# Side-chain changes in a minibinder against the DMP19 C-terminal domain-containing protein

Target, a DNA mimic protein DMP19 C-terminal domain-containing protein from Bacillaceae: MTKLEKMSKDDIWNAVIQIISSNDYPTESKMLNELFIVFQYYSELESGGHESFFNWMQGDIEEVGVSDYLNDLIYVLVKIGANECAVIMKKYGYEMWQFFKALEAGEMVEDSFYQVIEIADREYYSQDGKLEQLLEEYFVKVYPQLINE

Starting binder, 71 residues: DPRELLRRLDRIRLFLLFRLKQRAKSLERSLKRGTKRSASQGADFQRFKMEVEFFLKIFEELKEAVEAEAQ

The target site is largely helical, combining a nonpolar patch (I20, F36, F39), serines (S43, S47, S52), the aromatic W56 and scattered acidic residues. The binder meets it mainly through its first helix, which carries every changed position unless noted. All structures and binding effects here are computed and remain to be confirmed by experiment.

## 1. R11Y and K25A

In the starting binder, the first working design, R11 forms salt bridges with target D10, E132 and E136, and K25 with target D24. Predicted affinity decreases sharply. Y11 lies against target W13 and I17, while A25 makes no lasting contact. Removing positive charges from an acidic surface probably explains the loss, though the changes cannot be separated.

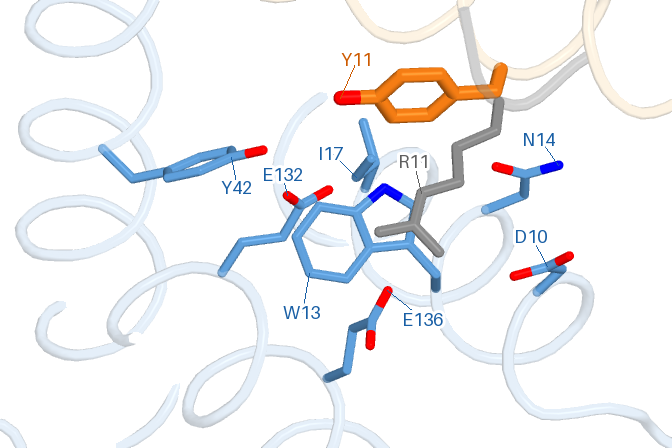
R11Y near target D10, W13, E132 and E136, with the old side chain gray, the new one orange and target residues blue. Each close-up shows one of several predicted models, with close polar atoms joined by dashes; the text goes by what most predictions agree on, which may be fewer bonds.

## 2. R7E and Q22R

Binder R7 touches target S8, D10, D11 and N14; Q22 rests on target F36 and Q40. The pair gives a large predicted loss. R22 reaches target D60, but E7 disengages, and binder R8 and K25 lose their salt bridges. Repulsion between E7 and the target's aspartates may contribute.

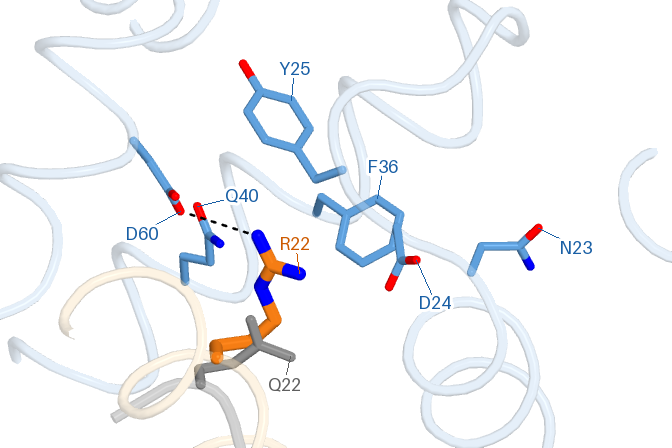
Q22R with target F36, Q40 and D60.

## 3. S26H and R33A

Binder S26 lies against target W56 and hydrogen-bonds to its backbone, while R33 pairs with target E62. This design scores below the working design. H26 keeps both W56 interactions and adds contact with target D60, whereas A33 loses the salt bridge, a plausible but unisolated cause.

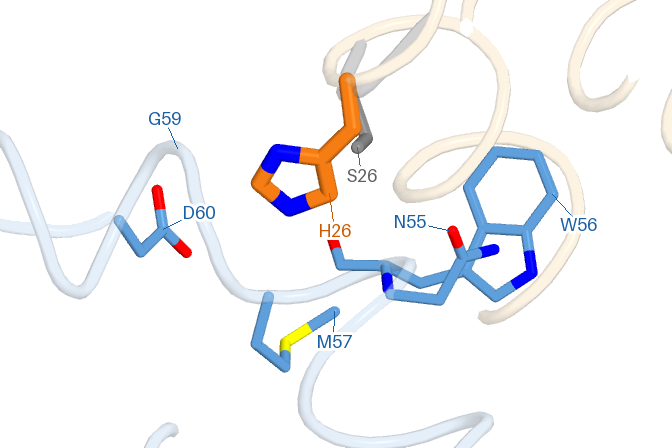
S26H with target W56 and D60.

## 4. F15L

The binder's F15 ring sits against target F39, Y42 and S43. With leucine, predicted affinity increases, and this becomes the working design. L15 keeps the F39 and S43 contacts, and binder R19 shifts its hydrogen bonding from target S47 to S43. The smaller hydrophobic side chain may let the helix settle more comfortably.

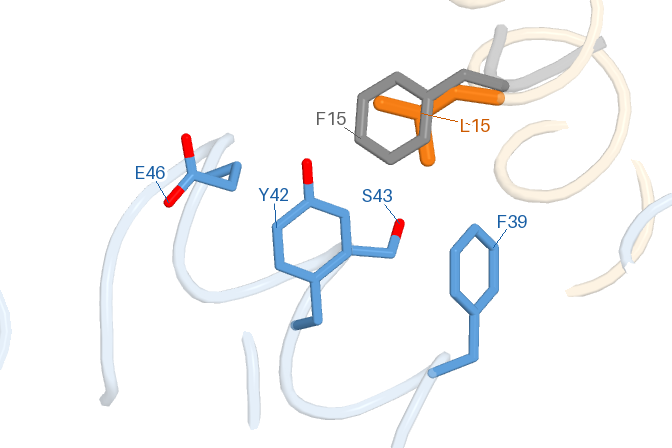
F15L with target F39, Y42 and S43.

## 5. D10G and R11N

Binder D10 hydrogen-bonds to target N14, and R11 bridges target D10, E132 and E136. A large predicted loss follows. G10 makes no stable contact, and N11 only bonds to target N14. Asparagine lacks the charge and reach for the acidic cluster, and glycine may also loosen the helix.

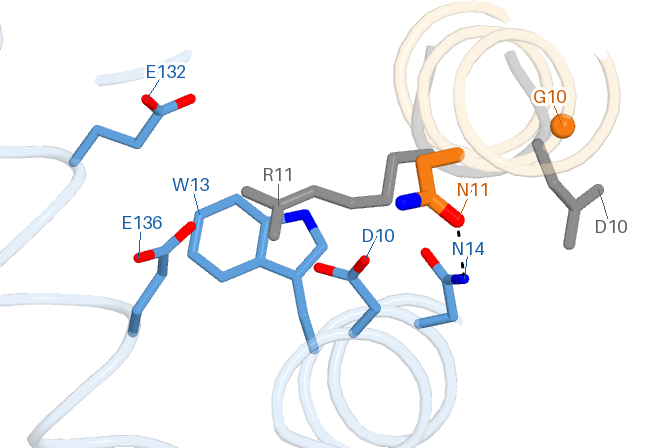
R11N and D10G with target D10, N14, E132 and E136.

## 6. R19A

Binder R19 hydrogen-bonds to the side chain and backbone of target S43 and lies against S47. The alanine variant scores far below the working design. A19 only grazes S43, and binder L14 and S26 also lose some packing. Position 19 appears to need a side chain that reaches these serines.

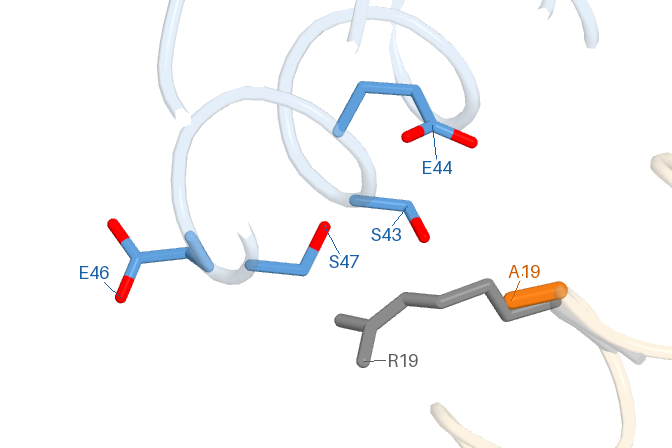
R19A with target S43 and S47.

## 7. S26W and T35Y

Binder S26 bonds to the backbone of target W56, and T35, in the binder's loop, just brushes target E104. Predicted affinity decreases. W26 spreads over target W56, Q58 and G59 and bonds to the N55 backbone, while Y35 reaches target Q58 and E62. These added contacts do not explain the loss.

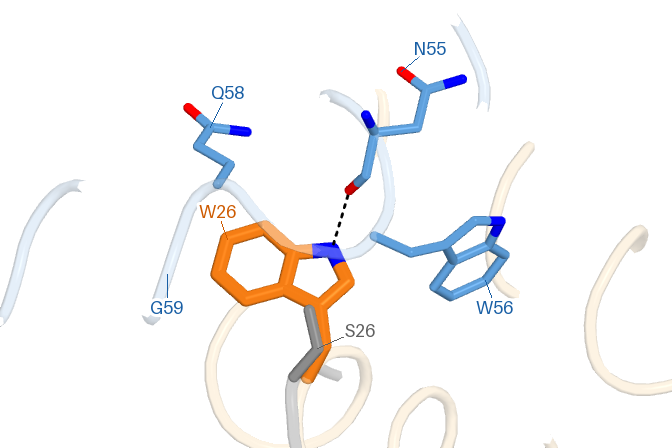
S26W with target N55, W56, Q58 and G59.

## 8. R7M and R37F

Binder R7 now rests on target D10; R37, in the second helix, bonds to target N55 and touches F100. Predicted affinity is essentially unchanged, and the working design stands. M7 keeps the D10 contact, while F37 makes no persistent one. Neither arginine seems essential, unless the two effects cancel.

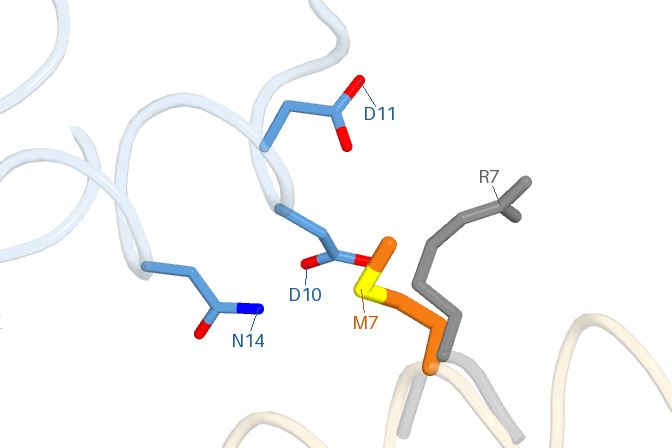
R7M with target D10, D11 and N14.

## 9. R11Y and R23Y

Binder R11 holds the acidic cluster, and R23 pairs with target E44, bonds to S47 and S52, and lies on W56. The result is a large predicted loss. Y11 rests on target W13 and I17; Y23 keeps E44 and W56 but loses both serines. The salt bridges lost at both positions are a likely cause, although binder R19 picks up E44.

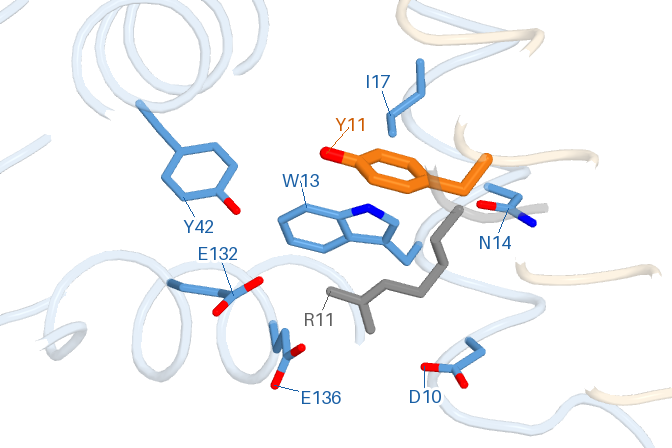
R11Y with target D10, W13, I17, E132 and E136.

## 10. L14Y and R29Q

Binder L14 touches target N14 and Q18, while R29 lies on target G59 and pairs with D60 and E63. This design scores above the working design and replaces it. Y14 covers target N14 and I17, binder F18 also gains I17, and Q29 makes only glancing contact. Binder K25 moves from target D24 to D60. Better burial of I17 or this rearrangement could account for the predicted gain; neither change is tested alone.

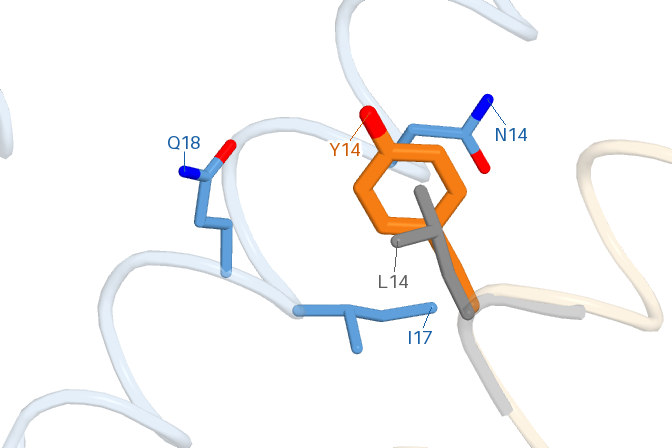
L14Y with target N14, I17 and Q18.

## 11. S26M

Binder S26 still packs against target W56 and bonds to its backbone. Methionine brings no clear predicted gain or loss and is not kept. M26 touches target W56 and D60, but the hydrogen bond and binder K25's salt bridge disappear. Extra packing may offset them, or they may matter little.

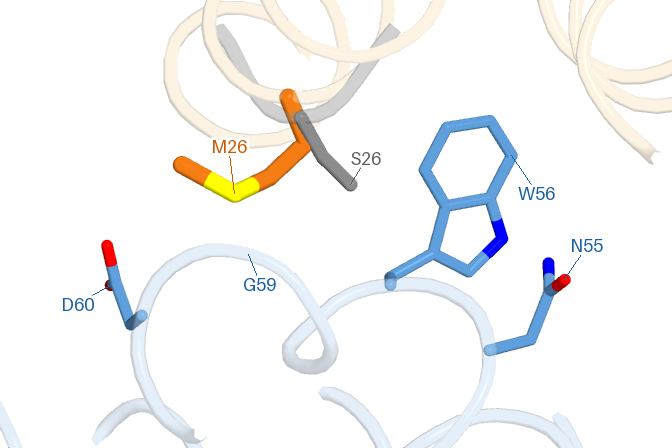
S26M with target W56 and D60.

## 12. R19L and R23A

Together, binder R19 and R23 engage target S43, E44, S47, S52 and W56. Predicted affinity decreases. L19 retains packing against S43 and A23 against W56, but neither side chain can form hydrogen bonds or salt bridges, which probably leaves this polar patch poorly matched.

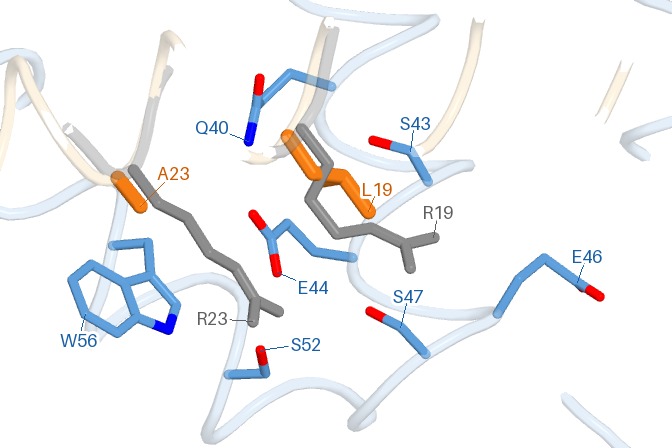
R19L and R23A with target S43, E44, S47, S52 and W56.

## 13. R19Q

Binder R19 donates hydrogen bonds to target S43 and touches S47. The glutamine variant scores about level with the working design, which is retained. Q19 bonds to the S43 backbone and to S47, suggesting that hydrogen bonding matters more here than charge.

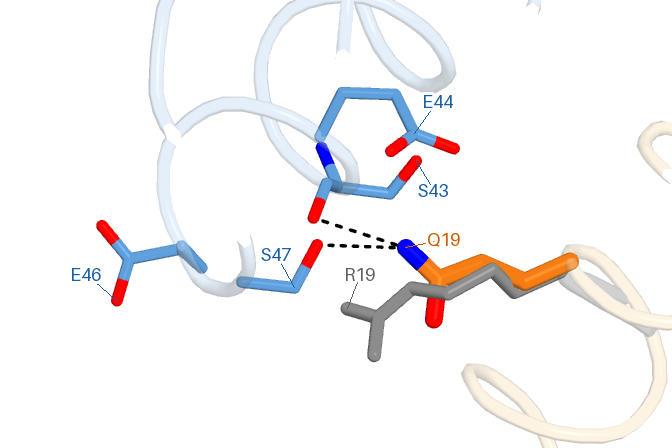
R19Q with target S43 and S47.

## 14. L15V

Binder L15 contacts target F39 and S43. Valine leaves predicted affinity about the same and is not adopted. V15 keeps F39 and trades S43 for target W13, so either compact aliphatic side chain seems to suit this spot.

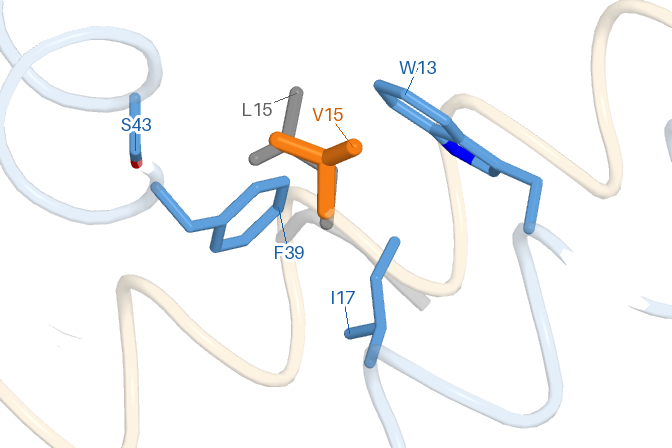
L15V with target W13, F39 and S43.

## 15. R11Y

Binder R11 lies on target W13 and pairs with D10, E132 and E136. Changed alone, it gives a predicted loss. Y11 keeps W13 and hydrogen-bonds to both glutamates but loses D10. A neutral hydroxyl appears to be a poor substitute for a positive charge among these carboxylates.

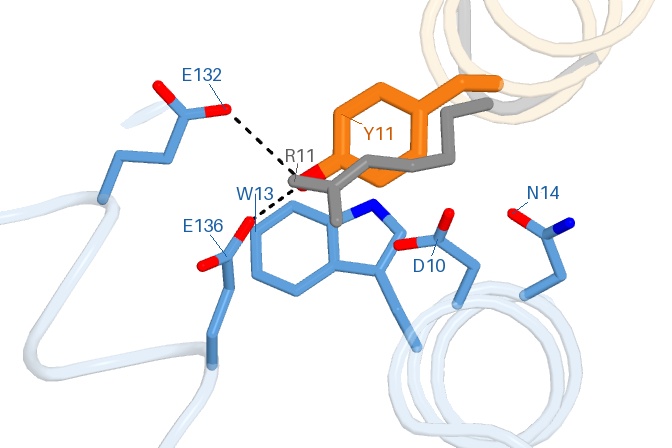
R11Y with target D10, W13, E132 and E136.

## 16. K21I and T35S

Binder K21 bonds to the backbone of target S21, and loop residue T35 skims target E104. The design scores below the working design. I21 and S35 make only marginal contact with those same partners. The lost hydrogen bond is the more evident explanation, though T35S may contribute.

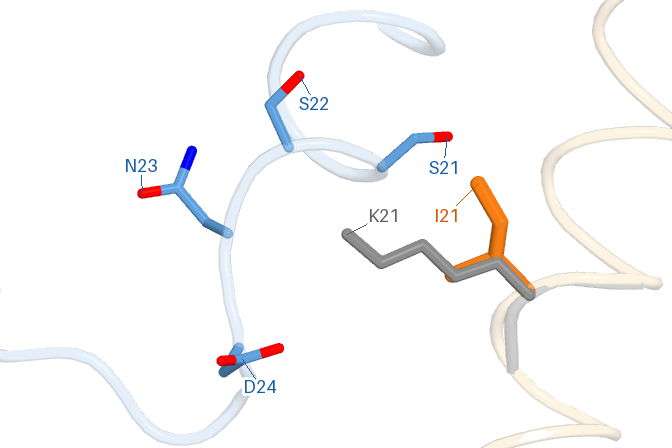
K21I with target S21, N23 and D24.

## 17. R19F

Binder R19 hydrogen-bonds to target S43, one helical turn from binder R23. With phenylalanine, predicted affinity decreases steeply. F19 lies across target S43, E44 and S47 without hydrogen bonding, and R23 loses its bonds to target S47 and S52. The ring probably disrupts the polar network of both arginines.

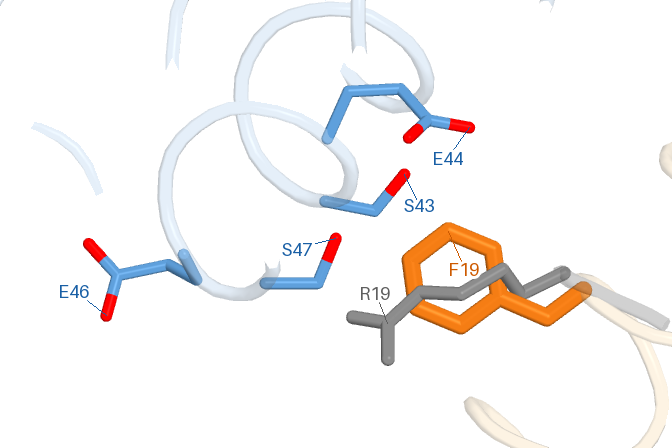
R19F with target S43, E44 and S47.

## What the predictions favor

Design 10 is the best overall. It carries F15L, L14Y and R29Q, scores above the starting binder and has a confidently predicted interface.

Final binder: DPRELLRRLDRIRYLLLFRLKQRAKSLEQSLKRGTKRSASQGADFQRFKMEVEFFLKIFEELKEAVEAEAQ

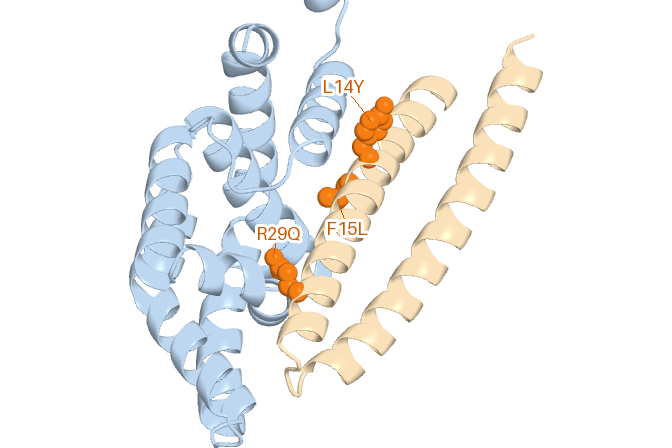
The final complex, with the target pale blue, the binder pale orange and side chains that differ from the start as orange spheres.

The predictions favor a helix with a hydrophobic center and well-placed polar side chains. Binder F18, never varied, covers target I17, I20, F36 and F39. Beside it, position 15 is best as leucine or valine, and Y14 is favored in combination with Q29.

Binder position 11 prefers arginine, facing target D10, E132 and E136. Position 19 calls for a long hydrogen-bond donor, arginine or glutamine, at target S43 and S47. Binder R23 (at target E44, S47 and S52), K21 (at the target S21 backbone) and R33 (at target E62) seem worth keeping, although each is changed only alongside another residue. Not every charge is needed: the arginines at binder positions 7, 29 and 37 can be replaced in some combinations, and position 26 accepts serine or methionine.

The changes to avoid, on these predictions, are tyrosine at binder position 11 and alanine or phenylalanine at 19. Paired changes also caution against an acid at 7 and aromatic rings at 23 or 26.